Editing a nanobody against a bacterial YlxR family protein

The target was a bacterial YlxR family protein: MCASRSSSPAGNSRCARRKRLPKPRKRSPRSPIRRCAACRRAAPKSELIRFARDPQTLQVQFDPQQNLPGRGAYLCPNPDCFRLAHKRKSLERTLKVKVDERVIMAAQAELF

The starting nanobody, numbered sequentially rather than by an antibody scheme, was: EVQLVESGGGLVQPGGSLTLSCAASGSTSGIILMAWYRQAPGKKRELVAGIGESGYPIYMDSVKGRFTISRDNAKNSVYLQMNSLRAEDTAVYYCAANRGPRFKNLDYWGQGTLVTVSS

The two are predicted to dock like this:
Amino acid sequence: MCASRSSSPAGNSRCARRKRLPKPRKRSPRSPIRRCAACRRAAPKSELIRFARDPQTLQVQFDPQQNLPGRGAYLCPNPDCFRLAHKRKSLERTLKVKVDERVIMAAQAELF
Amino acid sequence: EVQLVESGGGLVQPGGSLTLSCAASGSTSGIILMAWYRQAPGKKRELVAGIGESGYPIYMDSVKGRFTISRDNAKNSVYLQMNSLRAEDTAVYYCAANRGPRFKNLDYWGQGTLVTVSS
Repeated sequence: MCASRSSSPAGNSRCARRKRLPKPRKRSPRSPIRRCAACRRAAPKSELIRFARDPQTLQVQFDPQQNLPGRGAYLCPNPDCFRLAHKRKSLERTLKVKVDERVIMAAQAELF
Repeated sequence: EVQLVESGGGLVQPGGSLTLSCAASGSTSGIILMAWYRQAPGKKRELVAGIGESGYPIYMDSVKGRFTISRDNAKNSVYLQMNSLRAEDTAVYYCAANRGPRFKNLDYWGQGTLVTVSS
């Protein structure tokens, strides 16, 4: 594994110039709990799909990285919950704005 | 980094039952979703059932009521109980896992176990 490097300094039996690596990212013991907007199941946020309402434009976006600012709404990663949310306007009710159904459909196509 | 090993496949008559097992090893922390897929000869691989870290199950319509997915976190294992088997359930079944809650382009895959449903 050190084939692309020159020699290692003495002291370690392998690539001795290894700098301190970043610590492995420590997972939180658990994600905060959120509820699916469609079926109301409580689950760790990491198991759910986020949609974010932009605080300036009030437009809703699919947020697979869960890092967009603004109010969030969540769905289970379950086609049944996407179908129910579309039928009942569950995201719209939770986010209190109109949601373009293309956003929901594109998210569903990316997930399933 | 993550290895998935399926077992439990075999030959069974229509109406019969089988239990598939999948054992995960390696860097299993951070896996959010585990799932069973299947691929029949000449067909595309399709999702059968999935299960989140919290144990919440998800089933495709073709198997609802007949298959049950479960997860044993102490053993890093996921199971698929298949009841009321039909000829169209004949396929290679794959265990898969992902670090996020999506069922497309999963990160890790097993080698598969064959299930044959035939008289």

All structures and binding effects described here were predicted by computation, and none was measured.

Round 1 made the edit R99S in the binder's CDR3, where the arginine had no lasting contact with the target. Compared with the starting design, the binder carrying R99S showed a gain in predicted affinity. The serine formed no lasting contact either, so the contacts did not explain the gain. This design became the incumbent, the one on which further edits were made.

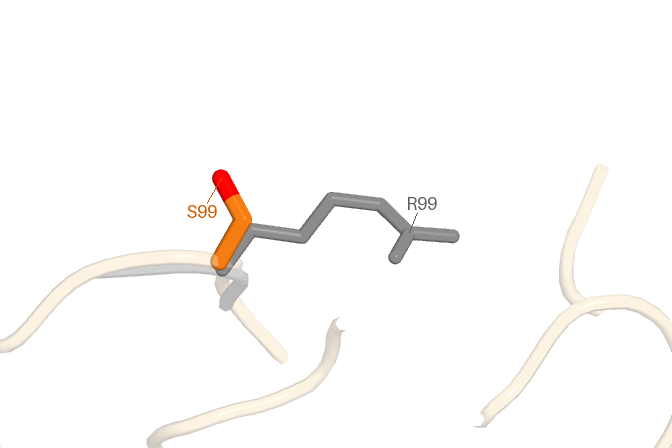
R99S is shown with the old side chain gray and the new one orange; target residues, blue in these close-ups, were too distant to draw here. These views use one predicted model apiece and draw its polar contacts as dashes; a bond that most other predictions lack is treated as absent in the text.

Round 2 tried K104I in CDR3. The lysine hydrogen-bonded to the backbone of target A109, lay against E110 and F112, and shared a backbone-to-backbone hydrogen bond with L111. The modeled complex suggested that K104I greatly loosened binding relative to the incumbent, and it was dropped. Isoleucine touched target E110 and L111 but made neither hydrogen bond, and binder R102 lost its contact with L111. Those bonds may have helped hold the loop against the target.

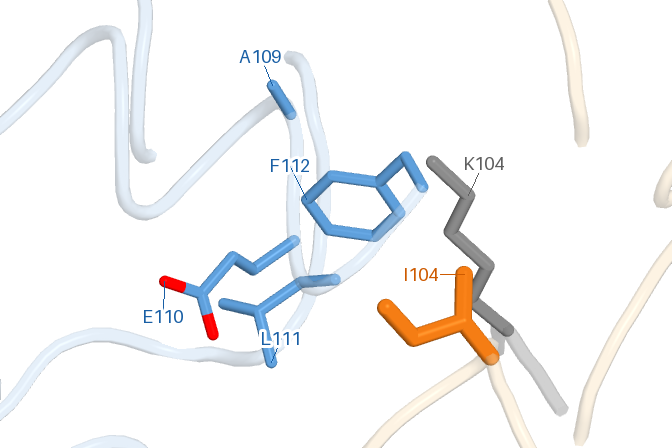
K104I is shown with target A109, E110, L111 and F112.

Round 3 tried I58L in CDR2, where isoleucine rested on target P77 and N78. Per the model, I58L probably impaired recognition of the target, so the incumbent stayed. Leucine met target N78 and P79 instead, while binder Y56 lost its contacts with C76 and N78, and binder M60 lost P79. Since the two side chains are isomers, shape probably mattered here beyond hydrophobicity.

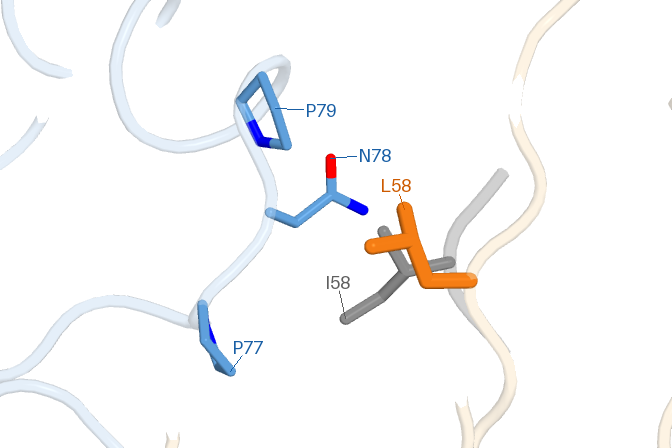
I58L is shown with target P77, N78 and P79.

Round 4 tried Y56S in CDR2. The tyrosine lay against target R41 and C76 and hydrogen-bonded to N78. Compared with the incumbent, the binder carrying Y56S showed a large loss of predicted affinity and was set aside. It could not be placed reliably on the target, leaving its contacts unknown. Serine has a hydroxyl, but presumably lacked the reach and packing surface of the ring.

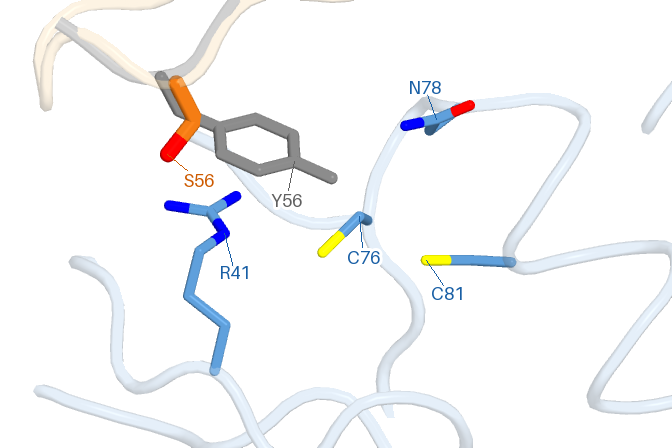
Y56S is overlaid on the earlier design's pose, beside target R41, C76, N78 and C81.

Round 5 tried F103V in CDR3. The phenylalanine touched target P77 and F112, and its backbone hydrogen-bonded to that of L111. The modeling suggested that F103V sharply loosened binding versus the incumbent, and it was discarded. No dependable bound arrangement emerged. Valine may have been too small to stand in for a ring among these nonpolar target residues.

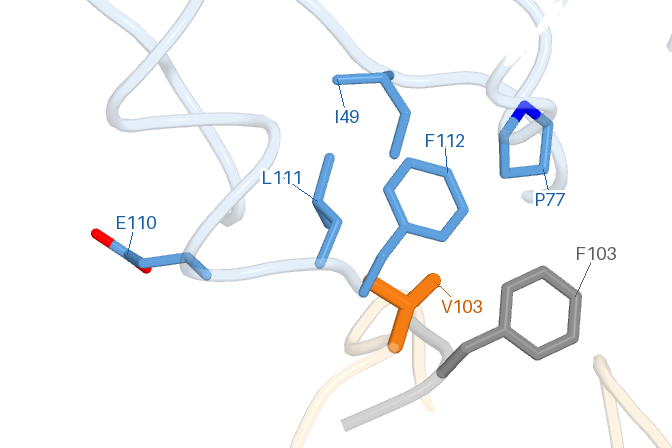
F103V is overlaid on the earlier design's pose, beside target I49, P77, E110, L111 and F112.

Round 6 tried Y56V, again replacing the tyrosine that contacted target R41, C76 and N78. Per the model, Y56V probably impaired recognition severely, and the incumbent stood. Valine retained only the contact with R41. A small hydrophobic group apparently could not replace a ring able both to pack and to hydrogen-bond.

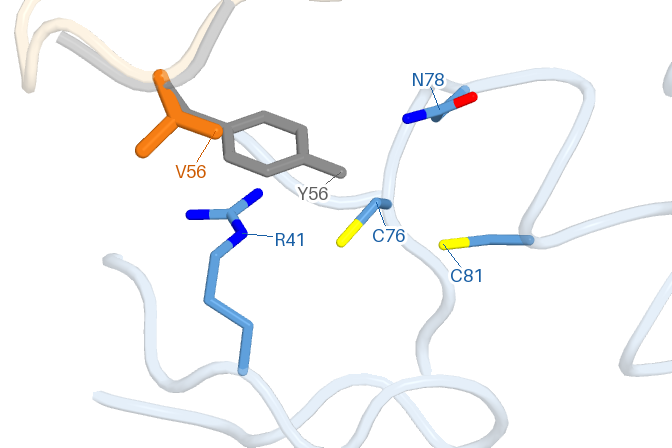
Y56V is shown with target R41, C76, N78 and C81.

Round 7 tried L106P at a CDR3 leucine with no persistent target contact. Compared with the incumbent, the binder carrying L106P gained predicted affinity, and the edit was carried forward with R99S. Proline had no persistent contact either. Elsewhere, binder Y56 gained packing against target N78, binder E53 lost its backbone hydrogen bond to target E47, and binder F103 lost contact with target P77. Proline restricts the backbone and may have favored a useful loop shape, although these mixed changes did not establish a cause.

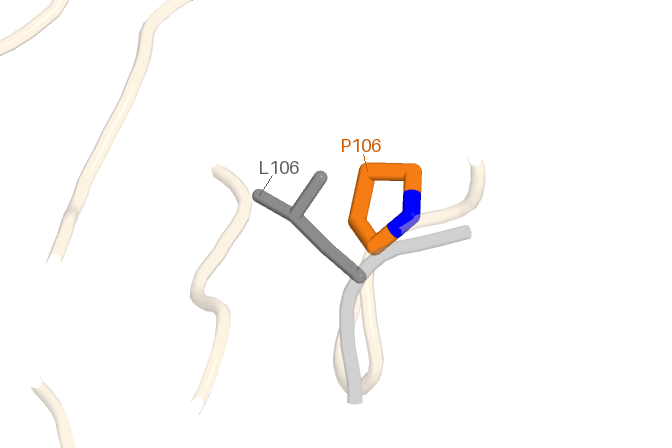
L106P is shown with no target residue near enough to draw.

Round 8 tried K104I on the new incumbent, whose lysine still bonded to the backbones of target A109 and L111 and touched E110 and F112. The modeled complex suggested that K104I loosened binding, and it was dropped again. Isoleucine touched E110 and L111 and this time preserved the L111 backbone bond, perhaps explaining the smaller penalty. The A109 bond and F112 contact were still missing.

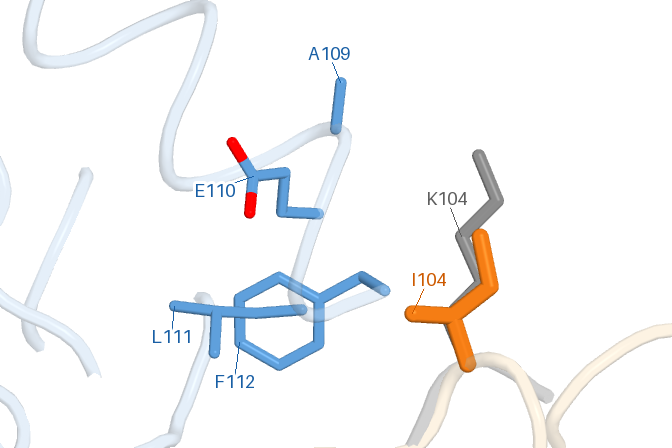
K104I is shown with target A109, E110, L111 and F112.

Round 9 tried K104L, replacing the same lysine along target residues A109 to F112. Per the model, K104L probably impaired recognition, so lysine stayed. Leucine lay against target E110, L111 and F112 and kept the L111 backbone bond. With packing preserved, the likely shortfall was its side chain's inability to donate a hydrogen bond.

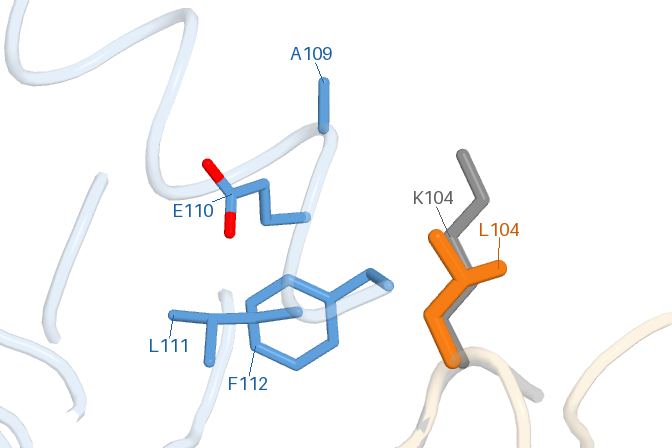
K104L is shown with target A109, E110, L111 and F112.

Round 10 tried R102L in CDR3, where arginine leaned on target L111. Compared with the incumbent, the binder carrying R102L showed a steep loss of predicted affinity and was rejected. Leucine touched target L111 and P64, and binder M60 reached target F112. However, binder F103 lost its backbone bond to L111, and binder P101 and Y56 lost packing against target P77 and N78, respectively. The interface seemed to have shifted, with the new nonpolar contacts failing to repay what was lost.

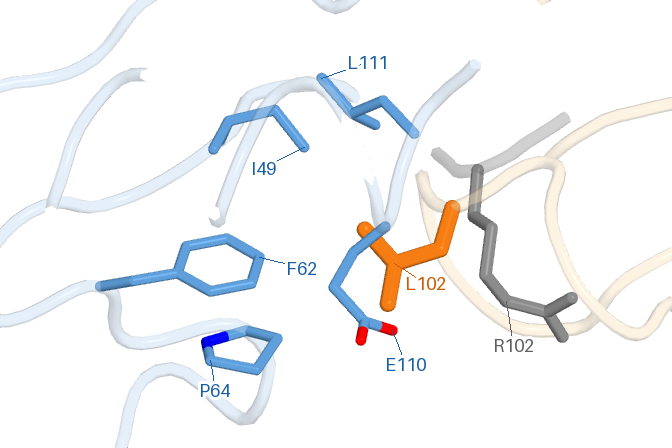
R102L is shown with target I49, F62, P64, E110 and L111.

Round 11 tried E53N in CDR2, where the glutamate sat near another negative charge, target E47. The modeled complex suggested that E53N did not appreciably change binding, and the incumbent was retained. Asparagine only grazed E47. Removing a like charge can help, but this repulsion was perhaps weak to begin with.

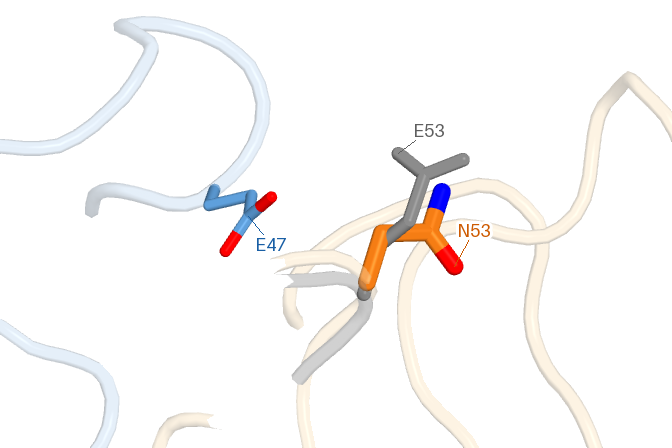
E53N is shown with target E47.

Round 12 tried G52L in CDR2, where glycine only brushed target E47. Per the model, G52L probably enhanced recognition, and it joined R99S and L106P in the incumbent. Leucine settled against target E47 and P77, and binder E53 regained its backbone bond to E47, though binder Y56 gave up its packing against target N78. The added side chain likely filled space that glycine had left empty.

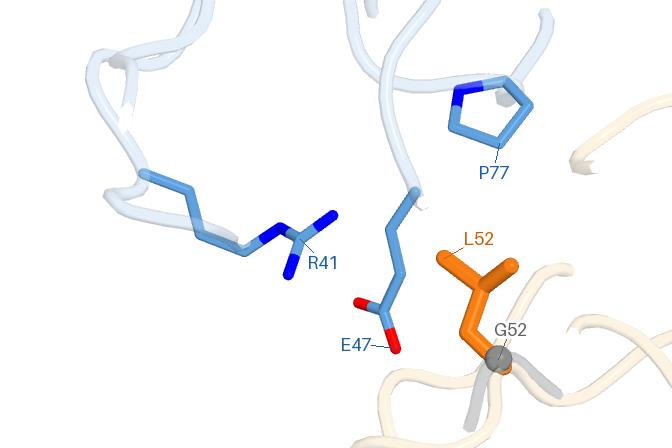
G52L is shown with target R41, E47 and P77.

Round 13 tried K104T at the lysine that bonded to target A109 and L111 and touched E110 and F112. Compared with the incumbent, the binder carrying K104T showed essentially no change in predicted affinity and was not adopted. Threonine touched target E110, L111 and F112, kept the L111 bond, and hydrogen-bonded to the backbone of E110. This suggested that a polar link to the target backbone mattered more than length or positive charge.

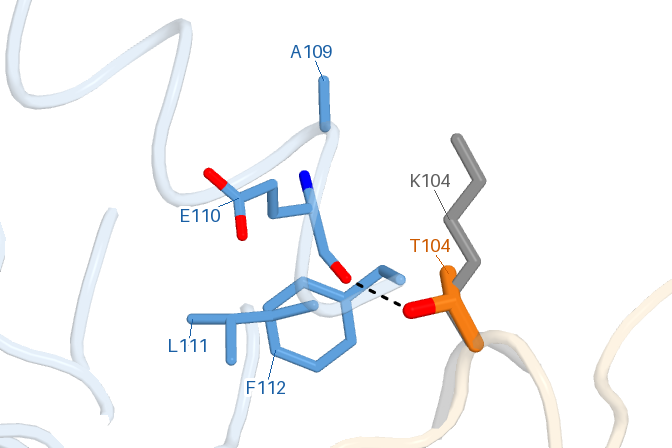
K104T is shown with target A109, E110, L111 and F112.

Round 14 tried I32L in CDR1, where isoleucine rested against target E47. The modeled complex suggested that I32L left binding about level with the incumbent, which stayed. Leucine made the same contact, so this position seemed less sensitive to branching than binder position 58.

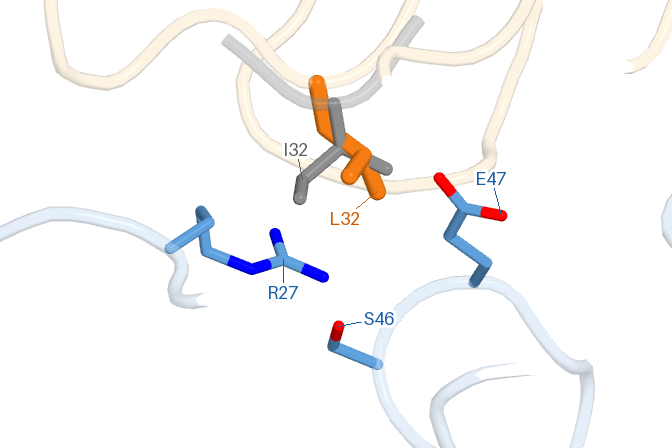
I32L is shown with target R27, S46 and E47.

Round 15 tried P101H in CDR3, where proline nestled among target S46, E47, I49 and P77. Per the model, P101H probably impaired recognition, and it was dropped. Histidine hydrogen-bonded to the backbone of S46 and touched the other three, but binder I32 and E53 both lost contact with target E47. The larger ring may have displaced neighboring loops, costing more than its new bond supplied.

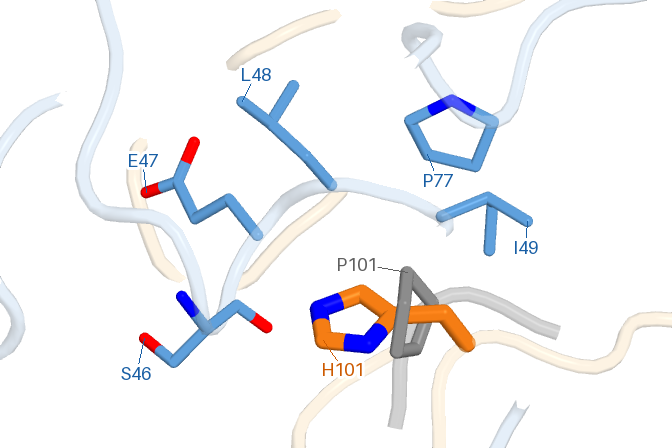
P101H is shown with target S46, E47, L48, I49 and P77.

Round 16 tried I58H, replacing the isoleucine on target P77 and N78. Compared with the incumbent, the binder carrying I58H showed a large loss of predicted affinity and was discarded. Histidine touched only target P79. Binder Y56 lost target C76, binder M60 lost P79, and binder D61 no longer sat near the like charge of target D80. As with leucine, a different shape here appeared to unseat its neighbors, and histidine's polarity may have added to the cost.

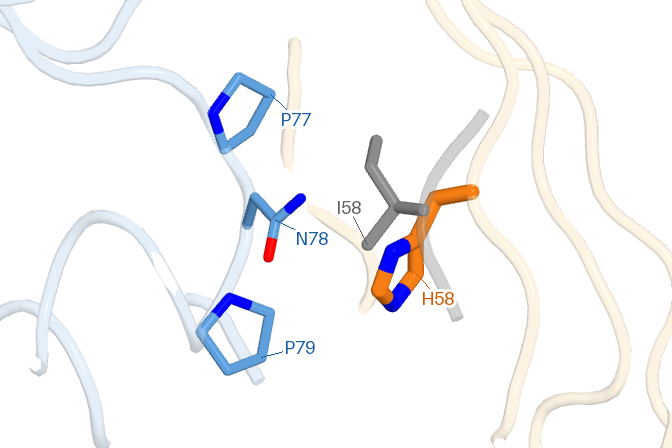
I58H is shown with target P77, N78 and P79.

Round 17 tried F103I. In this incumbent, the phenylalanine touched target F112 and shared a backbone bond with L111. The modeled complex suggested that F103I loosened binding, so phenylalanine stayed. Isoleucine preserved both interactions, and binder K104 gained packing against L111, so the contacts alone did not explain the loss. Together with F103V, it hinted that a broad aromatic face suited F112 better than a branched side chain.

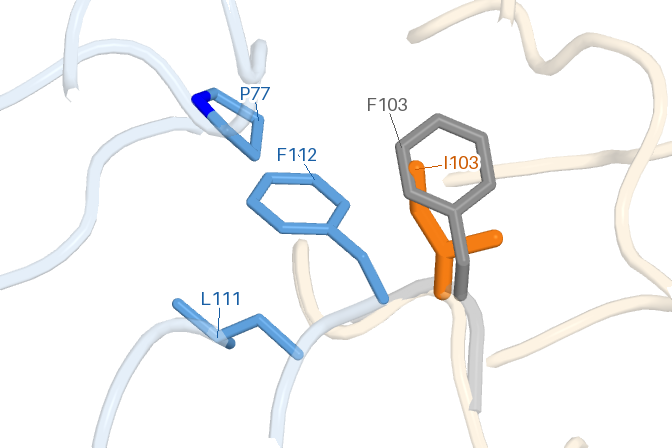
F103I is shown with target P77, L111 and F112.

Round 18 tried Y56H at the tyrosine that lay against target R41 and C76 and bonded to N78. Per the model, Y56H probably left recognition intact, and the incumbent was kept. Histidine both touched and hydrogen-bonded to R41, while binder K104 gained packing against target L111. Unlike serine or valine, it offered a flat ring with a polar group, which may be what this position required.

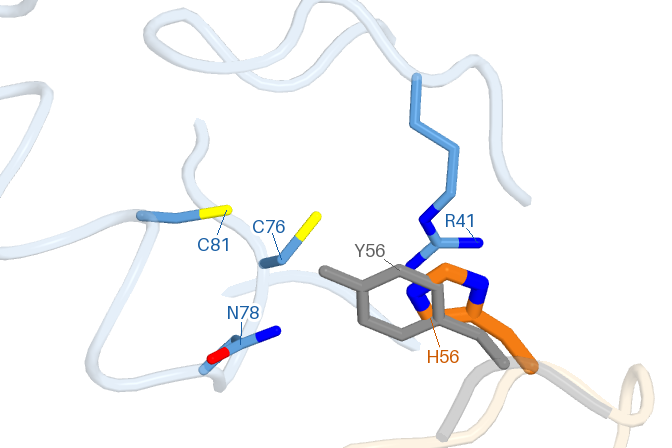
Y56H is shown with target R41, C76, N78 and C81.

Round 19 tried K104R, replacing the lysine bonded to target A109 and L111 and resting on E110 and F112. Compared with the incumbent, the binder carrying K104R showed about the same predicted affinity and was not carried forward. Arginine reproduced all of those contacts, consistent with a preference for a hydrogen-bond donor here.

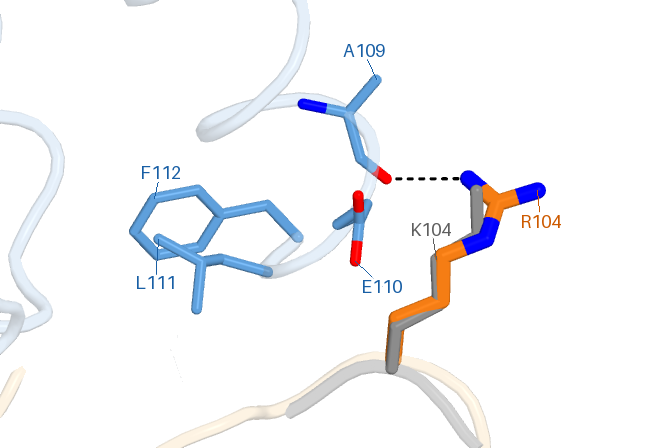
K104R is shown with target A109, E110, L111 and F112.

The best design overall was G52L+R99S+L106P. It was predicted to bind far better than the starting nanobody, and its interface was modeled with confidence.

Its sequence was: EVQLVESGGGLVQPGGSLTLSCAASGSTSGIILMAWYRQAPGKKRELVAGILESGYPIYMDSVKGRFTISRDNAKNSVYLQMNSLRAEDTAVYYCAANSGPRFKNPDYWGQGTLVTVSS

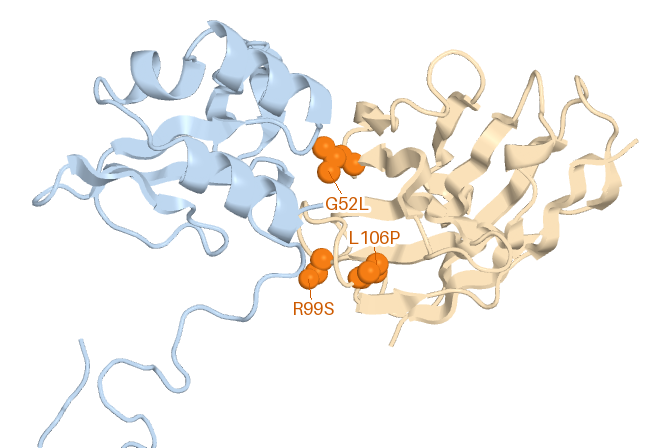
The whole final complex is shown with the target pale blue, the binder pale orange, and the side chains of G52L+R99S+L106P as orange spheres.

Around target R41, E47 and C76 to P79, the predictions favored a closely fitted CDR2: leucine rather than glycine at binder position 52, a ring capable of hydrogen bonding at 56, and isoleucine at 58. Target E47 also received hydrogen bonds from binder S54 and the E53 backbone, and accepted either isoleucine or leucine at binder position 32. Framework residues D61 and K64 formed modeled salt bridges with target R83 and D80, respectively, though no edit tested their value.

In CDR3, the predictions favored compact proline at 101 against target S46, E47, I49 and P77. Along target A109 to F112, they favored arginine at binder position 102, phenylalanine at 103, and a hydrogen-bond donor such as lysine, arginine or threonine at 104, with the backbone bonds to L111 preserved. Serine at 99 and proline at 106 were preferred without lasting contacts of their own. The predictions argued against small side chains at 56, leucine or histidine at 58, histidine at 101, and purely aliphatic replacements at 102 to 104.